# Fitting a minibinder to a prolyl isomerase

An arginine lies on a strand beside a cluster of nonpolar side chains in our target, a eukaryotic peptidyl-prolyl cis-trans isomerase. A 70-residue minibinder addresses this site with two helices and their connecting loop. All structures and binding changes here are computational predictions, unconfirmed by measurement.

Target sequence: MATSENPRVFFDITLGGEPLGRITFELFADVVPKTAENFRQFCTGESGLKDKFGNPKGYKGSKFHRIIPNFMCQGGDFEKGDGTGSICIWGTKSFEDENFKLKHDQPGLLSMANAGPNTNGSQFFITTVPTPFLDGKHVVFGKVLDGIDVVRKMEHTKTGRRGRDVPDLDVVISQCGEL

Starting binder: MSESERRRRERMRELYEMLRSIRRFMFGRYEFSPEDLEEFFRSFFRYMGLESEEDIEILEEVLRELRRER

Predicted structure:
């Protein structure tokens, strides 16, 4: 019997400053250990990367900048907040696609956003339907364990006033960490 | 307009809005191919259980429009 379990992490979500609830995730470190560790450390703030005020860089306080109903919710750009930022825990802009063993076959999966092959950084998305056309292009690395109702509330937030698919009211990871 | 026609128009509008949003999913640096979008819509209909003759007609109309463009 394996003696270790996959990590579990959480996001506490606010919408326009109001609590929506907690999402908990399993990270598939048994399949994609490098990708899972990158996400885990940005949840915990362990990466060693610091902002200009000396605070740990990571997902705490960052927002979901792009939400497309019946597709996915995208976030993790704590560098720029608009989808143009990228950094990984190793201090470089990106890292390689670890493998494509896991498929986009259900809602509630965590998968890496990218700009083509081997461009994984900090950005990720949570699927809200199966997205099989992304198989072989995006690395799946986790799943929602609890809080899919929170994801559904995020998914259906109003968008468009600040740009296409940009939430009208900020969807923020107010707290995050490892369970 | 009949209830059926109203439902069809609303479904079509929703699908076209989804198309507009999905095209630039990645960091906005490139667009999904028509083949990728076709695969998405077929998968989405299967997932939603949209299998009636009307659903199939709606899907095929969206796919025809996607192919006609380029």
């Amino acid at each position: 019997m394996a003696t270790s379990e996959n990590p579990r992490v959480f996001f506490d979500i606010t919408l326009g400053g109001e609590p929506l609830g907690r999402i908990t995730f399993e990270l598939f470190a048994d399949v994609v250990p490098k990708t899972a560790e990158n996400f885990r450390q940005f949840c915990t703030g362990e990466s060693g990367l610091k902002d200009k005020f000396g605070n740990p860089k990571g997902y705490k306080g960052s927002k979901f900048h792009r939400i497309i109903p019946n597709f996915m919710c995208q976030g993790g750009d704590f560098e720029k907040g608009d989808g143009t930022g990228s950094i990984c825990i190793w201090g470089t802009k990106s890292f390689e696609d670890e493998n494509f063993k896991l498929k986009h076959d259900q809602p509630g999966l965590l998968s890496m956003a990218n700009a083509g092959p081997n461009t994984n950084g900090s950005q990720f998305f949570i699927t809200t339907v199966p997205t099989p056309f992304l198989d072989g292009k995006h690395v799946v690395f986790g799943k929602v364990l609890d809080g899919i109702d929170v994801v559904r509330k995020m998914e259906h937030t109003k968008t468009g006033r600040r740009g296409r698919d940009v939430p009208d009211l900020d969807v923020v990871i107010s707290q995050c960490g490892e369970l | 307009m009949s209830e059926s026609e109203r439902r069809r128009r609303e479904r079509m509008r929703e699908l076209y809005e989804m198309l507009r949003s999905i095209r630039r999913f990645m960091f906005g640096r490139y667009e999904f191919s028509p083949e990728d979008l076709e695969e998405f819509f077929r998968s989405f209909f299967r997932y939603m259980g949209l299998e009636s003759e009307e659903d199939i007609e709606i899907l095929e109309e969206v796919l025809r429009e996607l192919r006609r463009e380029r």

Each mutant is built on the running best, initially the starting binder, and compared with it. Mutations always refer to binder residues.

## Mutant 1

Q: What does Ile22His + Phe44Pro do, with one mutation in each interface helix?

A: Computed binding goes down sharply, and no reliable pose emerges. Ile22 had rested against the target's Phe71 and Phe133, and Phe44 against its Asn70 and Val129. Histidine brings polarity to an oily contact and proline disrupts helices, so either could be responsible.

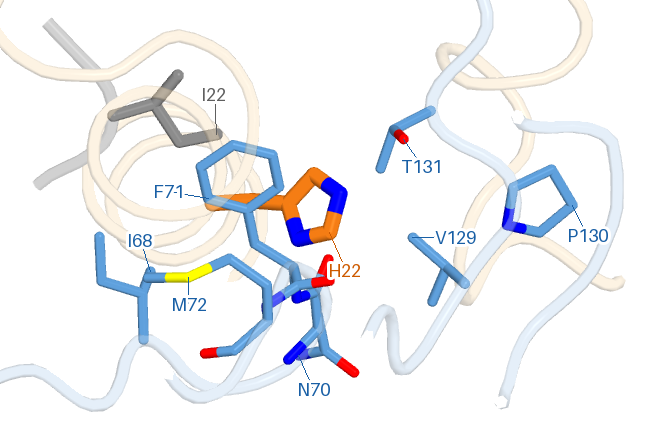
Ile22His overlaid on the earlier pose near target Phe71 and Met72, with the old side chain gray, the new orange and target residues blue. In every panel, a dashed line is a polar contact in that particular model; the text follows the consensus of the predictions, so the two can differ.

## Mutant 2

Q: How does Arg24Ser + Asp36Ile fare, removing a charge from each of those helices?

A: Predicted affinity is lower, and the binder's placement becomes uncertain. Arg24's backbone had hydrogen-bonded to target Arg66, while Asp36 touched target Phe133 and formed a salt bridge with Lys137. Isoleucine cannot make that bridge, which may contribute.

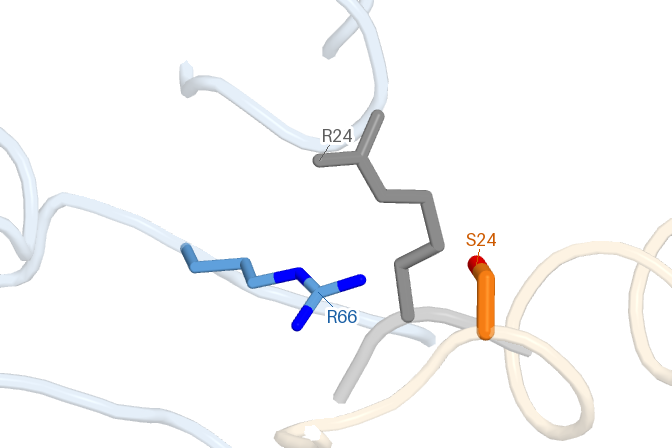
Arg24Ser beside target Arg66.

## Mutant 3

Q: What happens when Phe25His + Phe27Ala + Phe40Asn replaces three phenylalanines?

A: It is predicted to destabilize the complex severely, leaving no dependable pose. Phe25 had nestled among the target's Phe71, Met72, Phe125, Leu134 and His138. Loop residue Phe27 lay against target Asn114 and Ala115, and Phe40 against Phe133. Smaller or more polar replacements probably sacrifice too much nonpolar contact.

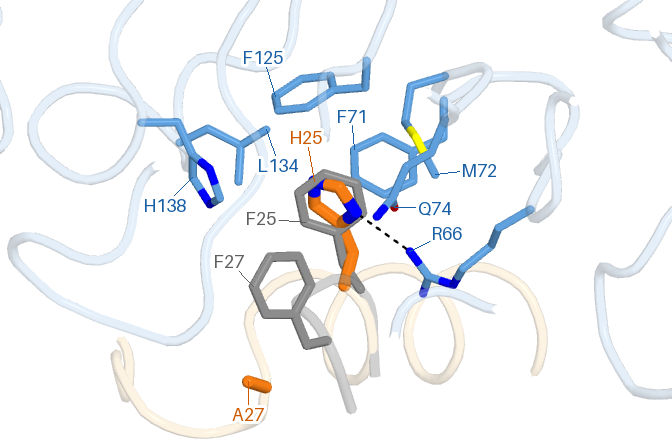
Phe25His + Phe27Ala with target Arg66, Phe71, Met72 and Phe125.

## Mutant 4

Q: What about Met48Lys alone, in the second helix?

A: Computed binding goes up, making this the running best. Methionine had no consistent target contact, whereas lysine just grazes target Asn70. A flexible, charged side chain may suit this polar neighbor, though so faint a contact explains little.

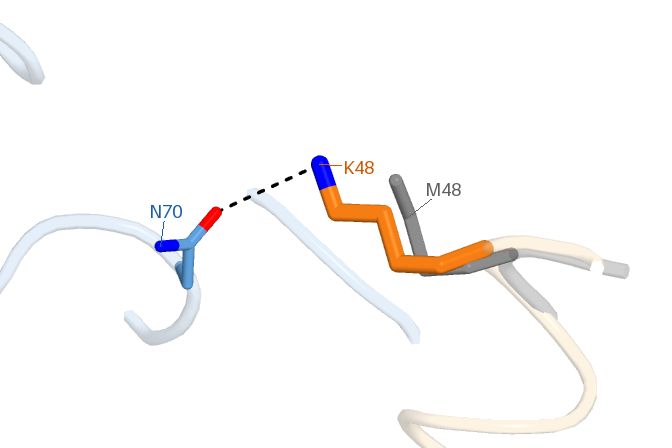
Met48Lys beside target Asn70.

## Mutant 5

Q: How does a more hydrophobic second helix, Glu39Ile + Ser43Ile + Lys48Phe, perform?

A: Predicted affinity is lower. Both isoleucines touch target Pro132, as their predecessors did, and Phe48 leans on Asn70, but position 39 loses Phe133. The binder shifts, gaining some contacts while breaking the backbone hydrogen bonds from its residues 24 and 25 to target Arg66. The added bulk may displace it.

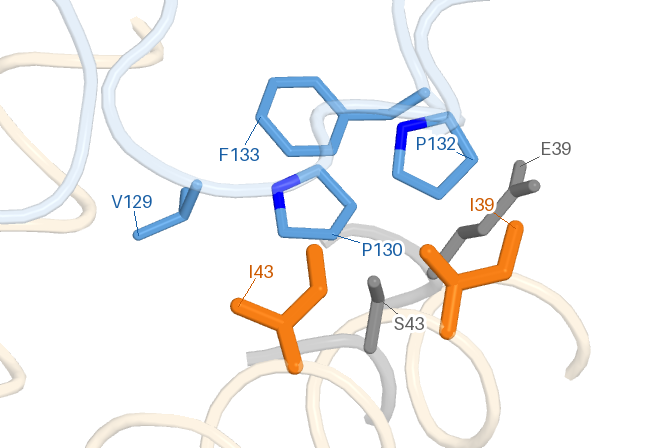
Ser43Ile + Glu39Ile near target Pro132 and Phe133.

## Mutant 6

Q: What follows from Glu17Ala + Arg20Lys + Phe40Lys, spread over the first two helices?

A: Computed binding falls steeply, with no trustworthy pose. Alanine cannot keep Glu17's salt bridge to target Arg164, and Lys20 retains a positive charge that sat near that same arginine. Lys40 puts a charge where a ring met target Phe133, a likely poor match.

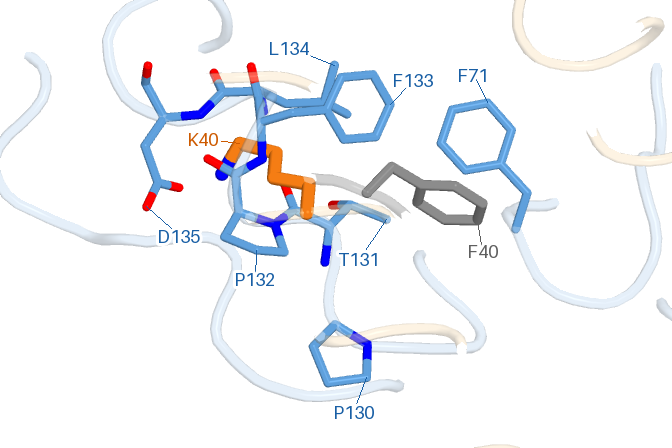
Phe40Lys overlaid on the earlier pose near target Phe71, Pro132 and Phe133.

## Mutant 7

Q: What if Phe25Trp + Phe40Ser enlarges one aromatic residue and removes another?

A: Predicted affinity is far lower, and the pose is unresolved. Tryptophan may crowd the pocket formed by the target's Phe71, Met72 and Phe125, while serine is too small to cover Phe133 as Phe40 did. The two effects cannot be separated.

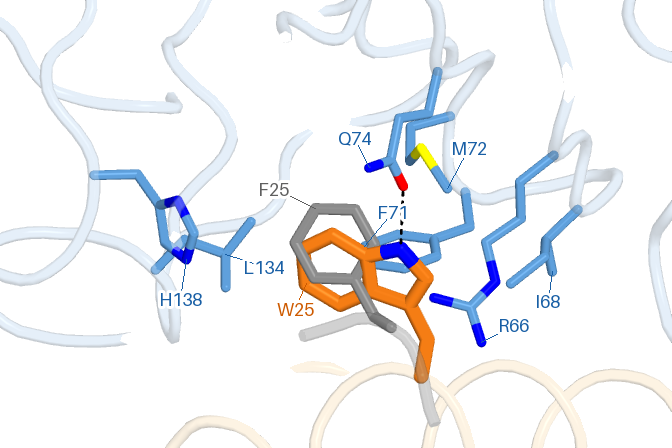
Phe25Trp among target Arg66, Phe71, Met72 and His138.

## Mutant 8

Q: How does Arg7Tyr + Met18Leu + Arg24Ala, all in the first helix, turn out?

A: It is predicted to stabilize the complex and becomes the running best. Position 7 stays clear of the target, and Leu18 meets target Asn70 more fully than methionine did. Ala24 loses the backbone hydrogen bond to target Arg66 but removes a positive charge near Arg164, possibly easing repulsion. Elsewhere, binder Arg29 gains a hydrogen bond to target Asn114's backbone. No single mutation can take the credit.

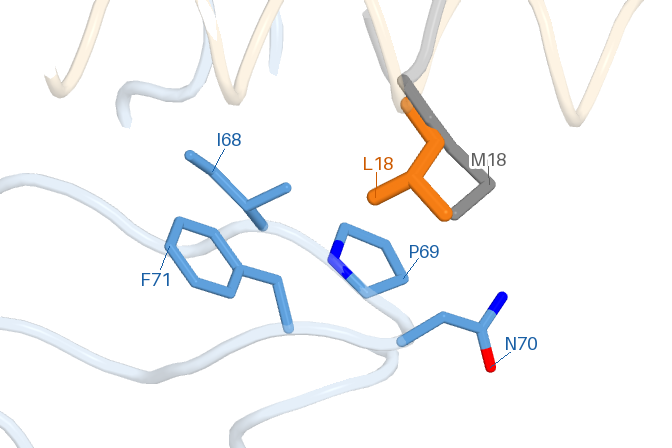
Met18Leu near target Ile68, Pro69, Asn70 and Phe71.

## Mutant 9

Q: What comes of Arg29Gly + Phe32Ile + Phe44Leu, in the loop and second helix?

A: Predicted affinity is higher, and all three carry forward. Gly29 gives up arginine's hydrogen bond and only brushes target Ala115 and Gly116. Ile32 keeps target Phe133, and Leu44 keeps Asn70 and Val129. Smaller nonpolar side chains seem sufficient there, but the contacts do not explain the gain.

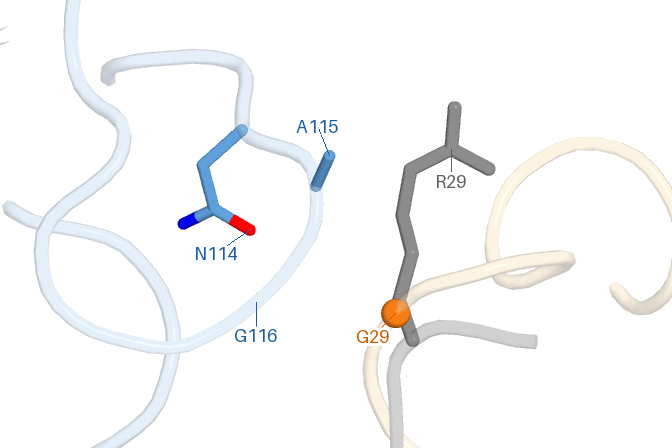
Arg29Gly beside target Asn114, Ala115 and Gly116.

## Mutant 10

Q: What does Leu37Met + Tyr47Leu do in the second helix?

A: Computed binding goes up, giving a new running best. Position 37 has no lasting target contact either way. Tyr47 had touched the target's Pro107, Val129 and Pro130 and hydrogen-bonded to Arg152; leucine keeps only Val129. Binder Asp36 loses its salt bridge, while Phe25 gains target Gln74 and Met26 gains Phe133. The binder may sit better around the pocket.

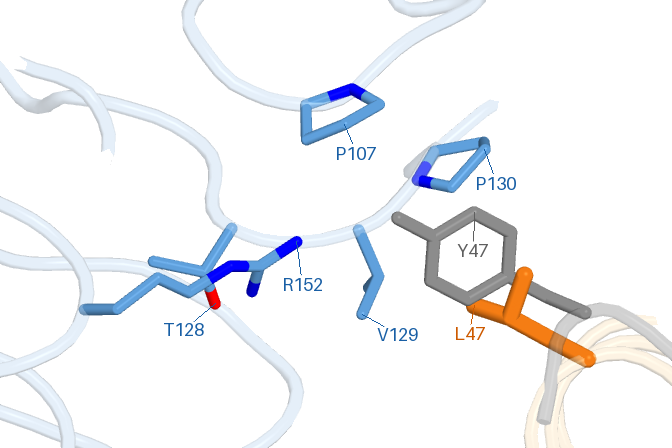
Tyr47Leu near target Pro107, Val129, Pro130 and Arg152.

## Mutant 11

Q: What happens with Ile22Leu + Ser33Thr + Leu47Tyr, which restores that tyrosine?

A: It is predicted to destabilize the complex. Tyr47 recovers its former contacts, but Leu22 loses target Phe133, and loop position 33 remains off the interface. Binder Phe27 takes over target Phe71 and Met72 from Phe25. That rearrangement may cost more than the tyrosine returns.

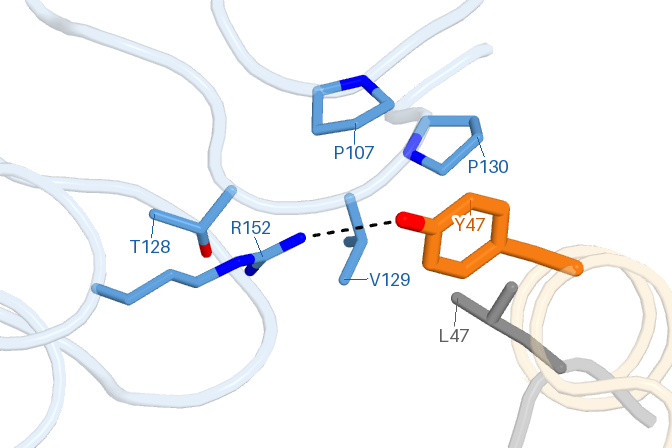
Leu47Tyr near target Pro107, Val129, Pro130 and Arg152.

## Mutant 12

Q: How does Phe40His + Ser43Ala + Glu61Arg fare, reaching into the third helix?

A: Computed binding goes down a long way. His40 keeps target Phe133 and hydrogen-bonds to Asn70's backbone, but loses Val129. Binder Met26 also loses Phe133, though Asp36 regains its salt bridge. Positions 43 and 61 make no stable target contact. The polar gains apparently cannot repay the nonpolar losses.

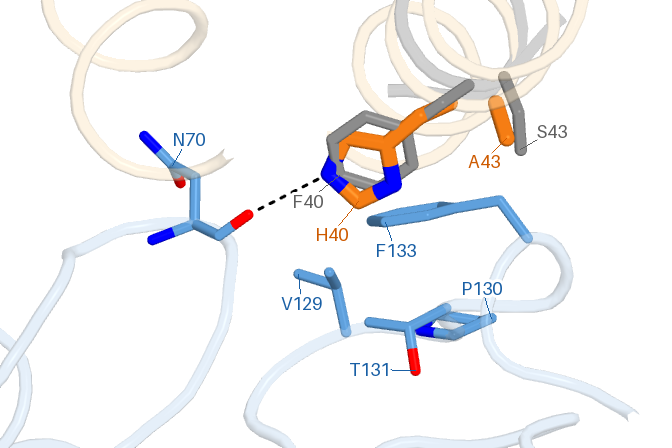
Phe40His + Ser43Ala near target Asn70, Val129 and Phe133.

## Mutant 13

Q: What is the effect of Phe25Met + Ile32Ser + Leu44Phe, spanning two helices and the loop?

A: Predicted affinity is much lower, with no convincing pose. Methionine may fill the pocket less well than Phe25's flat ring, and serine removes a nonpolar partner for target Phe133. Phe44, whose position faces target Asn70, was accommodated earlier and seems a less likely cause.

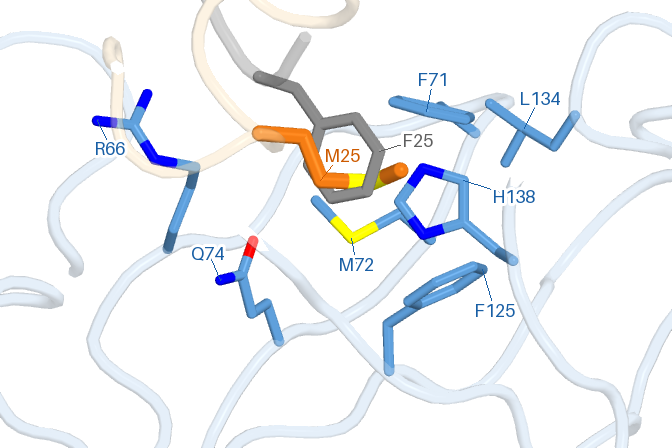
Phe25Met among target Phe71, Met72, Phe125 and His138.

## Mutant 14

Q: What does Phe40His + Ser43Ala do without Glu61Arg?

A: Computed binding again drops sharply, so the loss does not require Glu61Arg. His40 touches target Phe133 but misses Val129, and Ala43 stays away from the target.

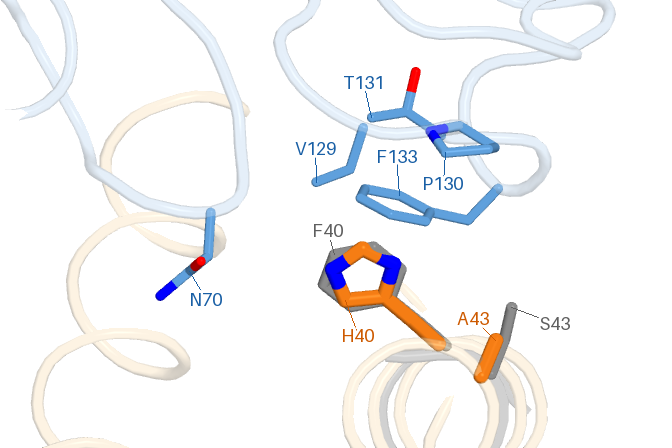
Phe40His + Ser43Ala near target Val129, Pro130 and Phe133.

## Mutant 15

Q: How does Arg20Phe + Asp36Glu + Leu44Trp play out across the first two helices?

A: Predicted affinity is lower, despite attractive new contacts. Phe20 lies against target Arg164 without charge repulsion, Glu36 forms a salt bridge with Lys137, and Trp44 hydrogen-bonds to Asn70. However, binder Leu47 loses target Val129, perhaps because the bulky tryptophan pushes it away.

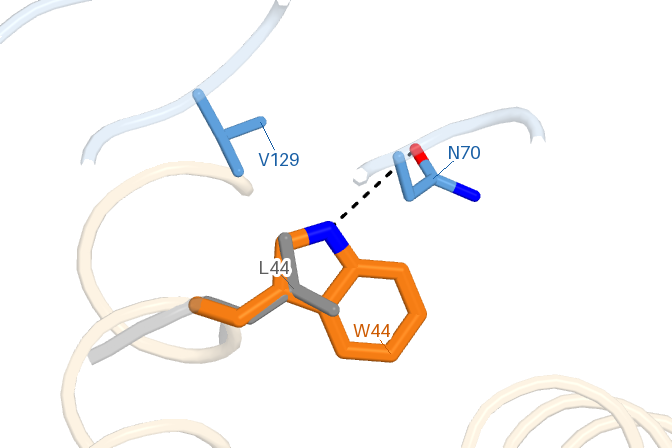
Leu44Trp beside target Asn70 and Val129.

## Mutant 16

Q: And Phe40His by itself?

A: This mutation is predicted to destabilize the complex. Histidine keeps target Phe133 but loses Val129, suggesting that this patch prefers a larger, less polar ring. The drop is milder than in mutant 14, so Ser43Ala probably added to that loss, for reasons the contacts do not reveal.

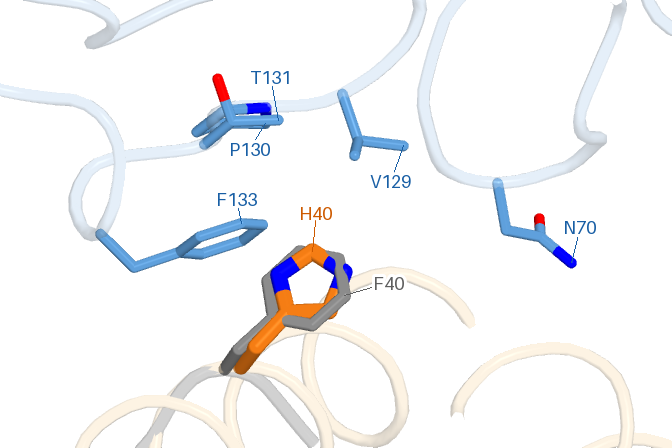
Phe40His near target Val129 and Phe133.

## Mutant 17

Q: What results from Leu18Lys + Ile22Val + Phe40Ala, in the first two helices?

A: Computed binding goes far down, and no pose is credible. Lys18 places a charge where leucine skimmed target residues Ile68 through Phe71. Val22 and Ala40 both shrink side chains that touched target Phe133, plausibly hollowing out the interface.

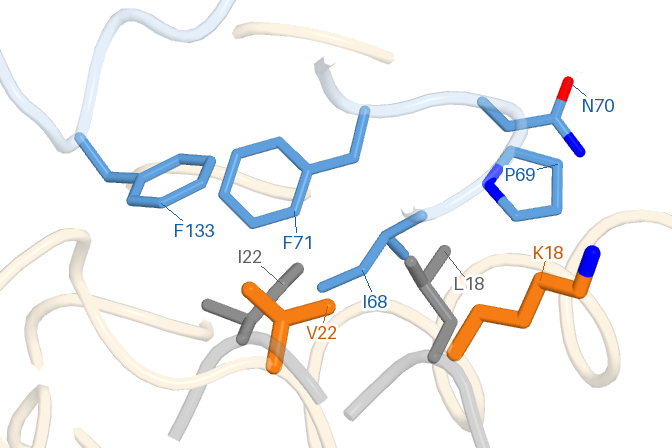
Ile22Val + Leu18Lys near target Ile68, Asn70, Phe71 and Phe133.

## What the target wants

The best design overall is mutant 10, with far higher predicted affinity than the start and a confidently modelled interface. It carries Arg7Tyr + Met18Leu + Arg24Ala + Arg29Gly + Phe32Ile + Leu37Met + Phe44Leu + Tyr47Leu + Met48Lys.

Final binder: MSESERYRRERMRELYELLRSIRAFMFGGYEISPEDMEEFFRSLFRLKGLESEEDIEILEEVLRELRRER

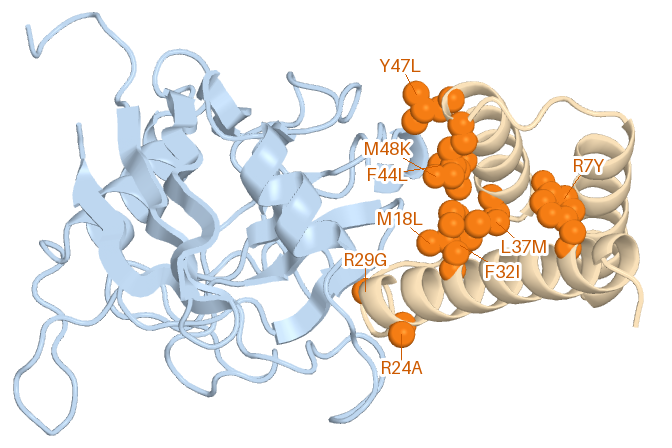
The final complex, with the target pale blue, the binder pale orange and side chains that differ from the start as orange spheres.

The predictions favor a nonpolar center. Binder Phe25 fills the pocket lined by the target's Arg66, Phe71, Met72 and Phe125, although it was never mutated alone. Binder Ile22, Met26, Ile32 and Phe40 surround target Phe133, with Phe40 also reaching Val129. Leucines suffice at binder positions 44 and 47.

Around that center, the models favor polar partners: binder Glu17 pairs with target Arg164, Ser21 hydrogen-bonds to Asp165, Tyr30 to Lys137's backbone, and Lys48 to Asn70.

They argue most directly against a polar replacement for binder Phe40. With less certainty, they disfavor replacing Phe25 or Ile22, and adding bulk along the second helix, even when it brings an extra hydrogen bond.